# Mutating a nanobody against Immunity protein 53

The target is Immunity protein 53: MTTEFWIEKGWGESVDNATIEDTNVAIEEIIKISKEHGTFWVGHNDKEYVLEIHKDLDLFLIYGENQDKKIQTKFVNWDECRHFLEMYFSKDFLGLKEQIKLKAFSNS

The starting nanobody, numbered sequentially along its chain: EVQLVESGGGLVQPGRSLTLSCAASGFIFRRSGLGWYRQAPGKQRELVAAIAFVSTYYADSVKGRFTISRDNAKNSIYLQMNSLRPEDTALYYCAKFVRFGIFTPTEGGYAYWGQGTQVTVSS

Folding the sequences together gives this model.
Amino acid sequence: MTTEFWIEKGWGESVDNATIEDTNVAIEEIIKISKEHGTFWVGHNDKEYVLEIHKDLDLFLIYGENQDKKIQTKFVNWDECRHFLEMYFSKDFLGLKEQIKLKAFSNS
Amino acid sequence: EVQLVESGGGLVQPGRSLTLSCAASGFIFRRSGLGWYRQAPGKQRELVAAIAFVSTYYADSVKGRFTISRDNAKNSIYLQMNSLRPEDTALYYCAKFVRFGIFTPTEGGYAYWGQGTQVTVSS
């Protein structure tokens, strides 16, 4: 099955043609690894947007033509992380950016 | 096929500046972590700087003097080298990382590099 998405992991092998289910696998793995390698990235072959997800529950959306801009929030549990990932796989990047900004404001 | 072509090396006096360029092809550039390595005569190749998205890494010996950047439209990364010292003399290689960790690909962390471009800092 060919998809537009990829996953990169700080602790392991990349995933080409990634699906939302592959992110569930990544979450199961990140829970078990050390914090030092506890980051994975979800991206798209043709779009600049990248989600960077940390074991300590920090989430970043990377964007911009040269991927040199980011916004950040903190999620409370992995189910909330899955909600952000569902938006990503639906390619709702503007909605995703808005939700991250709103959540970051609410947490401050 | 992954290709990495370095350019911009040369002979410069201490204290001067130089910009290295690396043109990349054969892979999805905006997905990738890339970096600059250098190898001086008789020494092992060392990581000088790396970039993956907004994240950058610099060796302690070059912090504050060297800046890595990327231009996704040109599939290129650059190394701006300021305040050059004789100790910076080396063959500089562009590299694509196999594993995405940008912190230090110390062991088996990269797959490709080019032929390199020579930087010589001498009075």

Every structure and outcome here comes from a computer prediction, and none has been confirmed by experiment.

Candidate 1. Problem: Briefly, what does R30L/F53W do to predicted binding? Solution: It impairs it severely. In the starting design, our first reference, binder Arg30 hydrogen-bonds to target Asp46 and Gln67, while binder Phe53 nestles among target Trp6, Trp41, Val50, Ile62 and Gln67. The candidate cannot be placed reliably on the target, so neither mutation can be singled out.

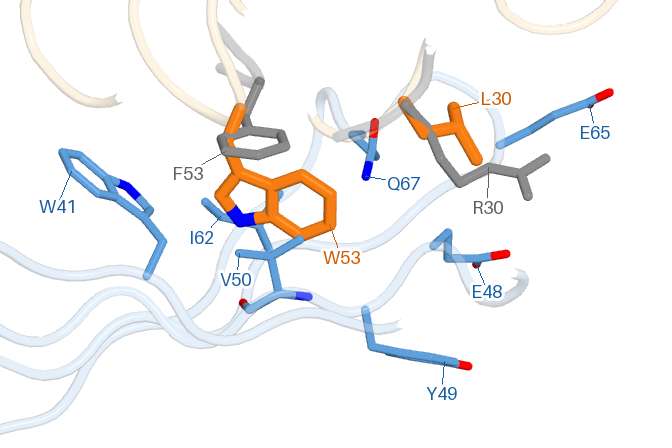
R30L/F53W laid onto the reference pose near target Trp41, Val50, Ile62 and Gln67, with old side chains gray, new ones orange and target residues blue. In every panel, a dashed line is a polar contact in that particular model; the text follows the consensus of the predictions, so the two can differ.

Candidate 2. Problem: True or false: with F100L/T104Y, the nanobody is predicted to bind less well than the reference. Solution: False; predicted binding improves, and this becomes the reference. In the binder's CDR3 loop, Leu100 rests against target Glu8 and Trp41 as phenylalanine did, while position 104 makes no lasting contact either way. Binder Phe53 loses target Trp6. The smaller leucine may fit better, though the mutations are not tested separately.

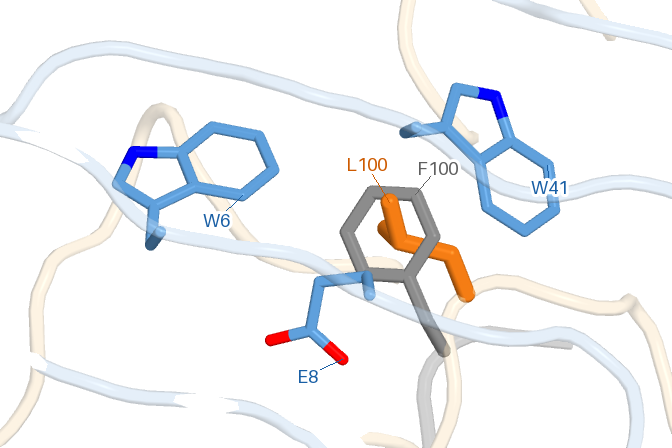
F100L beside target Trp6, Glu8 and Trp41.

Candidate 3. Problem: In which direction does V98K/G109D push predicted binding? Solution: Upward, and both mutations join the reference. Neither CDR3 position holds on to the target before or after. Elsewhere, binder Arg30 picks up packing against target Gln67, also seen in the starting design. The new charges might influence the loop's shape, but no contact of their own explains the gain.

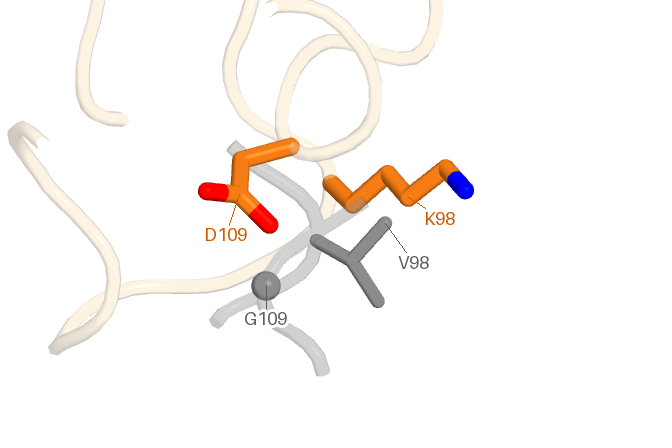
V98K/G109D, with no target residue near enough to draw.

Candidate 4. Problem: What happens to binding when the nanobody carries L34M/R99T? Solution: It is predicted to deteriorate, so the reference stays. Position 34 in CDR1 has no stable target contact as either residue. Arg99 in CDR3 brushes target Glu8, Lys9, Gly12 and Ser14, and threonine gives that up. A long, positive side chain near Glu8 may matter more than such light contact suggests.

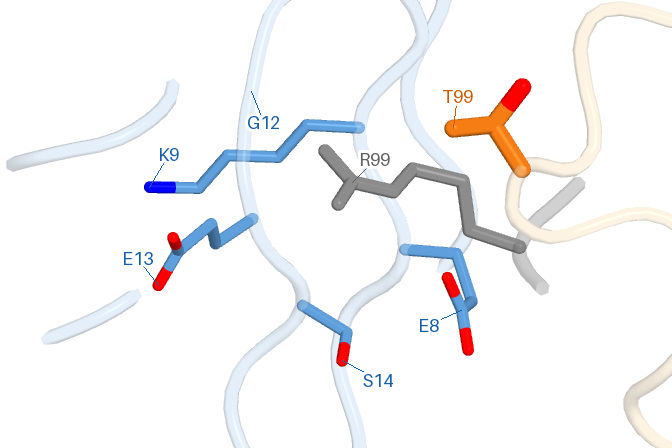
R99T near target Glu8, Lys9, Gly12 and Ser14.

Candidate 5. Problem: True or false: V54A/G101N would boost predicted affinity. Solution: False; it stays about level, and neither mutation is kept. In CDR2, Ala54 retains valine's backbone hydrogen bond to target Gln67 and its contact with Asp68, but trades Lys69 and Lys70 for Ile62. Binder Asn101 hydrogen-bonds to target His37, where glycine only grazed Trp41. Other contacts come and go, so gains and losses may cancel.

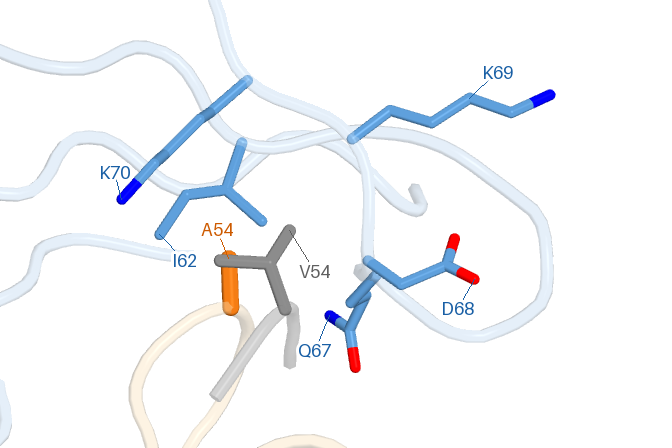
V54A beside target Ile62 and Gln67 through Lys70.

Candidate 6. Problem: In short, how does T56I/G101N affect predicted binding? Solution: It has no appreciable effect, and the reference stands. Position 56 in CDR2 has no settled target partner either way. Binder Asn101 again bonds to target His37, and binder Tyr104 now leans on target Glu36. An added hydrogen bond need not pay off, perhaps because both partners must give up water to form it.

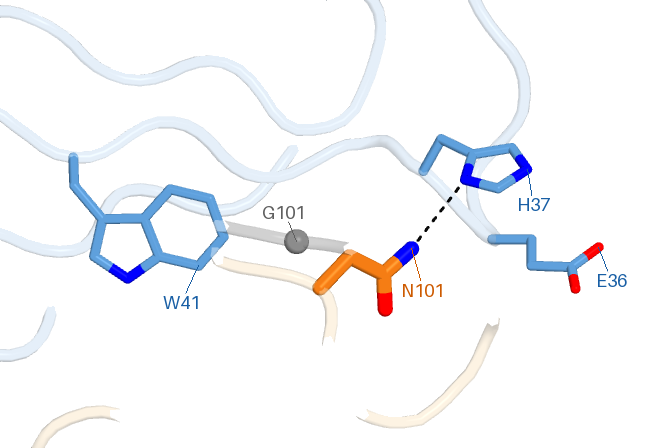
G101N with target Glu36, His37 and Trp41.

Candidate 7. Problem: True or false: with R99T/I102L, modelled binding falls short of the reference. Solution: True, so the pair is dropped. Binder Thr99 skims target Lys9 and Gly12 but lacks arginine's reach to Glu8 and Ser14, and binder Arg30 stops packing against target Gln67. Neither residue at CDR3 position 102 engages the target consistently. R99T has now lost with two different companions, which casts suspicion on it.

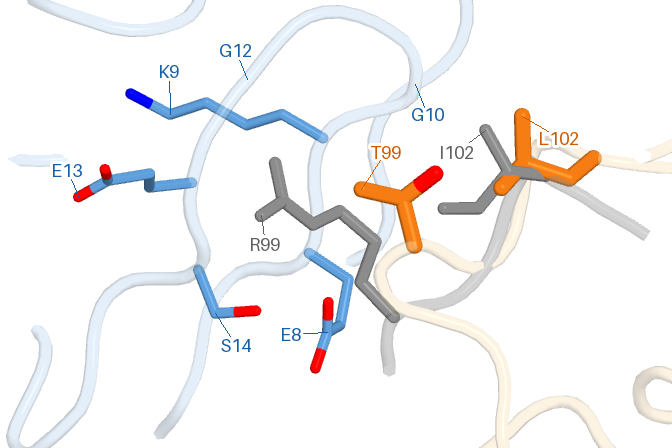
R99T/I102L with target Glu8, Lys9, Gly12 and Ser14.

Candidate 8. Problem: Which way does G33A/V54A move predicted binding? Solution: Nowhere much; it stays put, as does the reference. Position 33 in CDR1 forms no persistent target contact before or after. Binder Ala54 loses target Lys69 but keeps Asp68, Lys70 and the backbone bond to Gln67. That bond needs no particular side chain, which may be why alanine is tolerated.

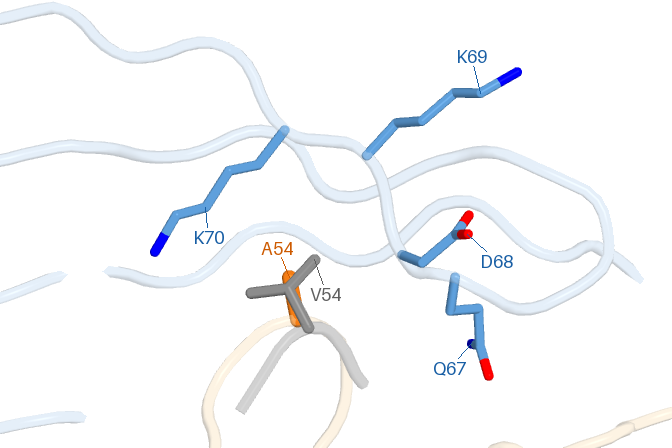
V54A against target Gln67, Asp68, Lys69 and Lys70.

Candidate 9. Problem: What becomes of binding with V54A/R99T? Solution: It is expected to weaken, and the reference holds. Binder Ala54 keeps its bond to target Gln67 and touches Ile62 and Lys70, while Thr99 only grazes target Gly12. Binder Ile28 loses target Asn45, among other shifts in both directions. Since V54A appears in two neutral candidates, removing Arg99 is the likelier cause.

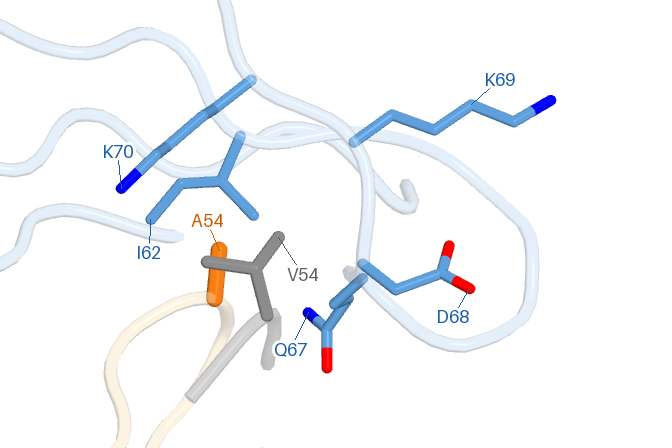
V54A among target Ile62, Gln67, Asp68 and Lys70.

Candidate 10. Problem: True or false: L100F/G101D would raise computed affinity. Solution: False; it goes down, and neither mutation is adopted. Binder Phe100 meets target Glu8 and Trp41 just as leucine does, while Asp101 loses glycine's faint touch on Trp41. Binder Arg30 also loses its packing against target Gln67. The result fits a preference for leucine at 100, although an aspartate near target glutamates could hurt too.

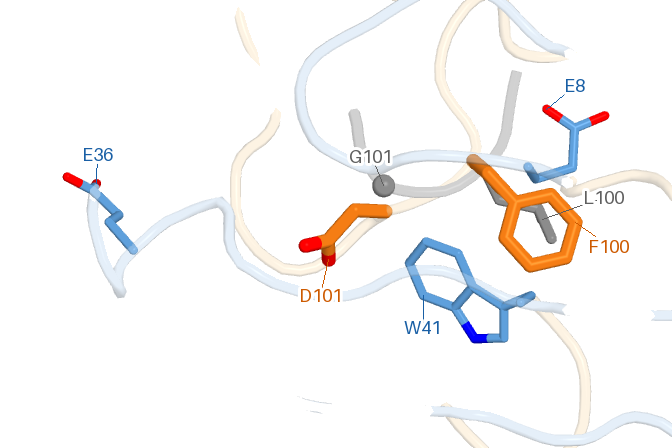
L100F/G101D near target Glu8, Glu36 and Trp41.

Candidate 11. Problem: Briefly, what does R31K/F53P mean for predicted binding? Solution: It impairs it greatly, and the pair is discarded. In the reference, Arg31 in CDR1 lies against target Trp6 and forms salt bridges with Glu8 and Asp16, while Phe53 in CDR2 covers a largely hydrophobic patch. No trustworthy pose emerges for the candidate. Lysine lacks arginine's broad, flat head, and proline removes the aromatic ring and constrains the backbone, so either could be responsible.

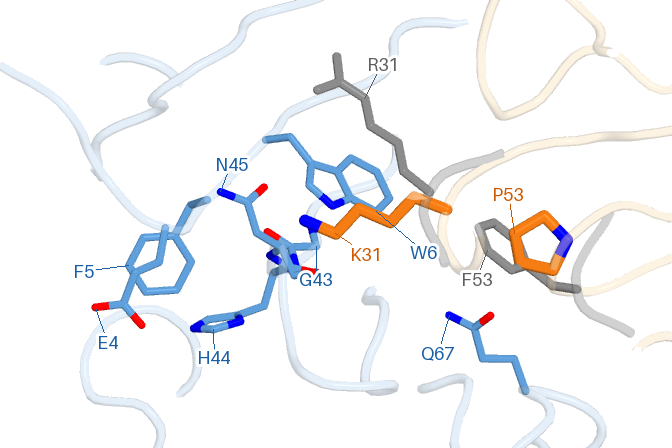
R31K/F53P laid onto the reference pose, with target Trp6, His44, Asn45 and Gln67.

Candidate 12. Problem: True or false: with R99L/G101H, the nanobody no longer matches the reference in predicted binding. Solution: True, it does less well and is set aside. Binder Leu99 settles against target Gly12 in place of arginine's wider, lighter contacts, and His101 just reaches target Glu36 instead of Trp41. Binder Ile28 and Arg30 both lose packing, though Phe53 regains target Trp6. Hydrophobic contact seems a poor substitute for Arg99, but histidine may share the blame.

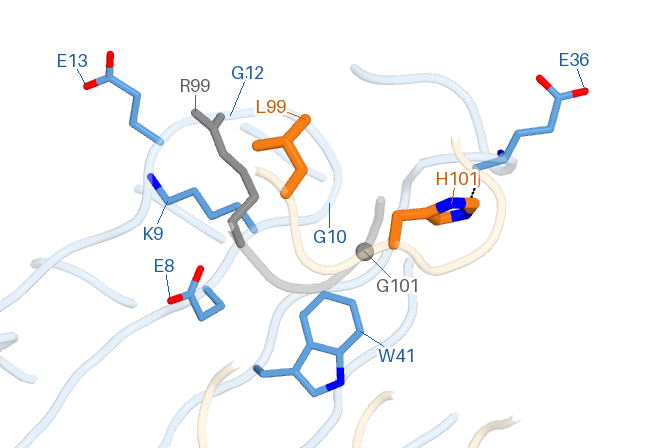
R99L/G101H with target Glu8, Gly12, Glu36 and Trp41.

Candidate 13. Problem: In which direction does R30K/R99Y push modelled binding? Solution: Steeply downward, leaving the reference unchanged. Binder Lys30 bonds to the backbone of target Asn45 but gives up arginine's hold on Asp46 and Gln67, and binder Ile28 loses Asn45. Tyr99 lies along target Gly10, Trp11 and Gly12. The drop exceeds those seen with other Arg99 replacements, hinting that positive charge alone is not enough at position 30.

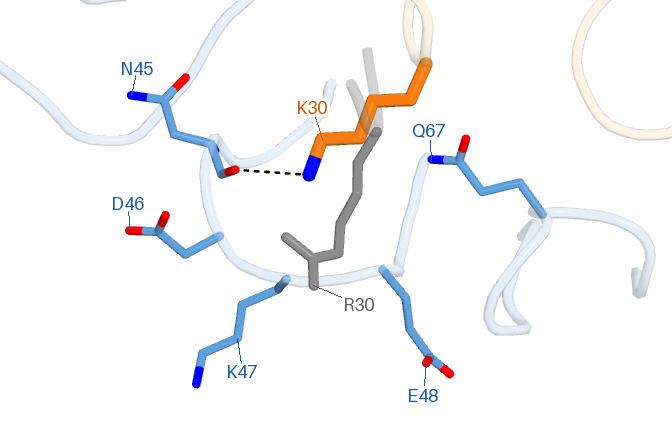
R30K beside target Asn45, Asp46 and Gln67.

Candidate 14. Problem: What happens to binding when the nanobody carries V54I/L100F? Solution: It is predicted to decline, so neither mutation stays. Binder Ile54 preserves the backbone bond to target Gln67 and contacts with Asp68 and Lys70, but loses Lys69. Phe100 keeps leucine's partners, while binder Arg30 loses packing against target Gln67. Restoring phenylalanine again accompanies a loss, though isoleucine may contribute.

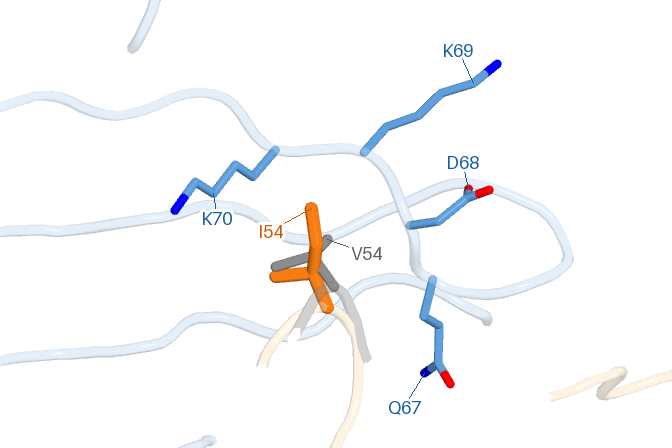
V54I along target Gln67 through Lys70.

Candidate 15. Problem: True or false: R31N/F53W would boost predicted affinity. Solution: False; it falls sharply, and the reference remains. The nanobody adopts a different pose, with Asn31 hydrogen-bonding to target His44, Lys47 and Gln67, and the salt bridges to Glu8 and Asp16 gone. Binder Trp53 keeps phenylalanine's partners and adds target Trp6 and Glu8. Either the extra packing cannot replace the lost charge pairing, or the larger ring is itself disruptive.

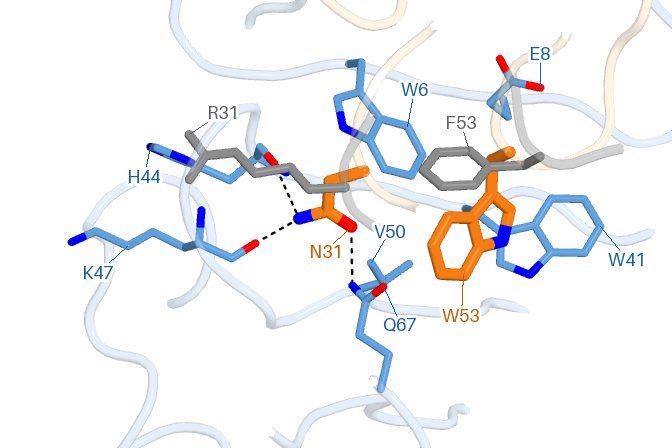
R31N/F53W with the reference binder laid onto the new pose, near target Trp6, Glu8, Trp41, His44 and Lys47.

Candidate 16. Problem: What does V54T/L100F do to computed binding? Solution: Impairs it, so the pair is left behind. Binder Thr54, shaped like valine but polar, touches target Ile62, Asp68 and Lys70 without the backbone bond to Gln67. Phe100 still meets target Glu8 and Trp41. The missing bond may matter, but all three candidates that restore Phe100 fare worse, so threonine cannot be blamed alone.

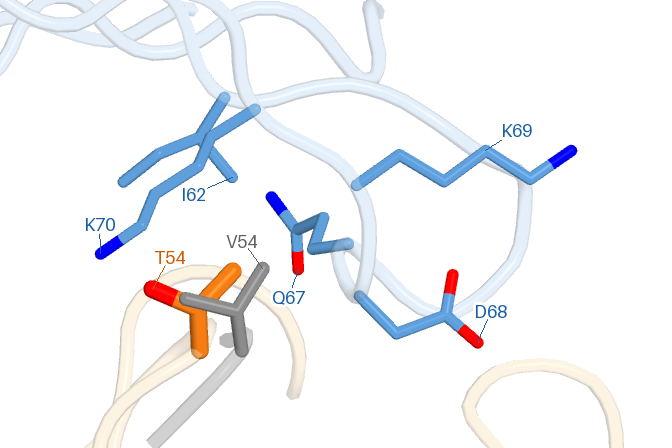
V54T near target Ile62, Gln67, Asp68 and Lys70.

Candidate 17. Problem: True or false: with R30S/L100I, predicted binding is weaker than the reference's. Solution: True, and by a wide margin, so the reference stays. Binder Ser30 loses target Asp46 and the hydrogen bond to Gln67, which it now hardly reaches, and binder Ile28 loses target Asn45. Ile100 retains target Glu8 and Trp41. The contacts point to a loosened CDR1, though isoleucine's different branching could add to the cost.

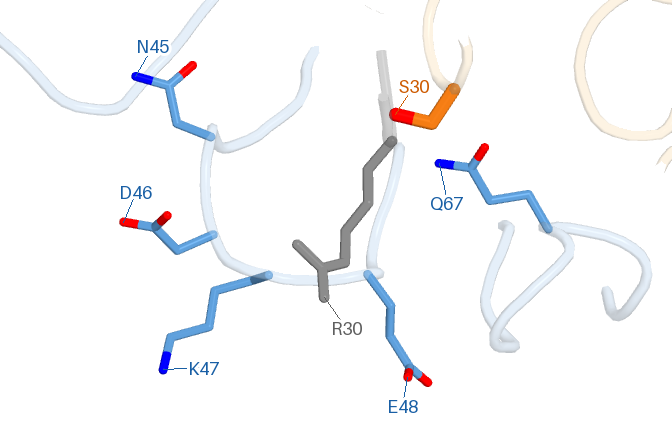
R30S with target Asn45, Asp46 and Gln67.

Candidate 18. Problem: Which way does R30S/V54A send predicted binding? Solution: Downward, and neither mutation is kept. Both binder positions retain their backbone bonds to target Gln67, but Ser30 lacks arginine's packing against Asp46 and Gln67, and Ala54 loses Lys69 and Lys70. Binder Ile28 again lets go of target Asn45. With V54A tolerated elsewhere, the missing arginine side chain is the stronger suspect.

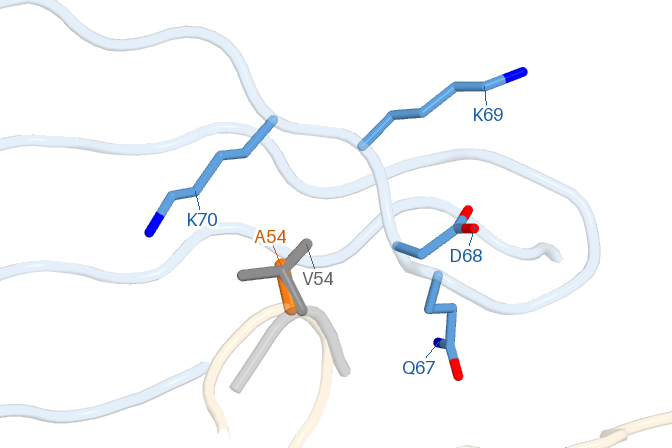
V54A next to target Gln67, Asp68, Lys69 and Lys70.

Candidate 19. Problem: What happens to binding with I28Q/G108E? Solution: It is predicted to improve, making this the new reference. In CDR1, Ile28 merely rests against target Asn45, whereas Gln28 hydrogen-bonds to it. Position 108 in CDR3 makes no lasting target contact as glycine or glutamate. A polar partner plausibly suits the asparagine better, but the two mutations' contributions cannot be separated.

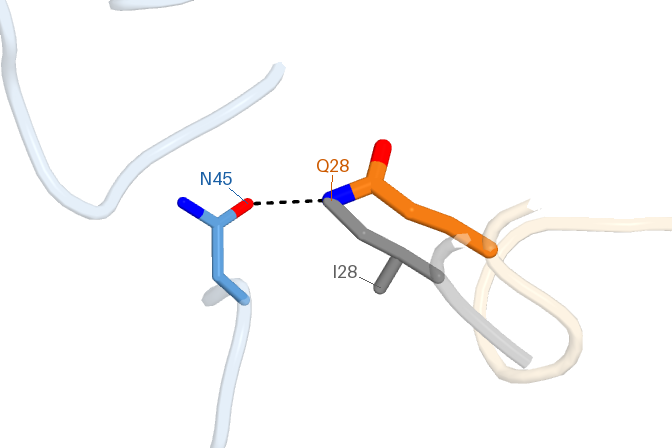
I28Q beside target Asn45.

The best design overall is candidate 19, which carries I28Q/V98K/F100L/T104Y/G108E/G109D. Its interface is modelled with confidence, and it is predicted to bind far better than the starting nanobody.

Its sequence is: EVQLVESGGGLVQPGRSLTLSCAASGFQFRRSGLGWYRQAPGKQRELVAAIAFVSTYYADSVKGRFTISRDNAKNSIYLQMNSLRPEDTALYYCAKFKRLGIFYPTEEDYAYWGQGTQVTVSS

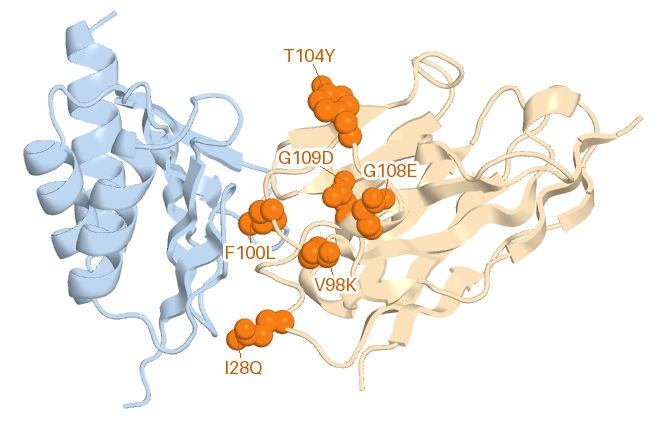
The final complex, with the target pale blue, the binder pale orange and side chains that differ from the start as orange spheres.

What does this target want from a binder? The predictions favor a hydrophobic core with arginines and hydrogen bonds around it. Binder Phe53 covers target Trp41, Val50 and Ile62, and leucine appears preferable to phenylalanine at position 100, against target Glu8 and Trp41. Binder Arg31 pairs with target Glu8 and Asp16, while Arg30 holds the backbone of target Asn45 and Asp46, along with Gln67. Binder Arg99 bonds to the backbone of target Gly10 in the final model, and every candidate replacing it fares worse.

They also favor keeping the backbone bond from binder position 54 to target Gln67, with valine or alanine there, and a polar Gln28 facing target Asn45. The binder's framework Asn72, never mutated, adds hydrogen bonds to target Glu65, Asn66 and Gln67. Binder Lys98, Tyr104, Glu108 and Asp109 arrive in improved candidates without firm target contacts in the final model, so their roles remain uncertain.

Above all, the predictions argue against disturbing binder Arg30, Arg31 and Phe53. The mutations come in pairs, so individual blame is an inference, but every large loss alters at least one of these three, sometimes with a residue as similar as lysine or tryptophan.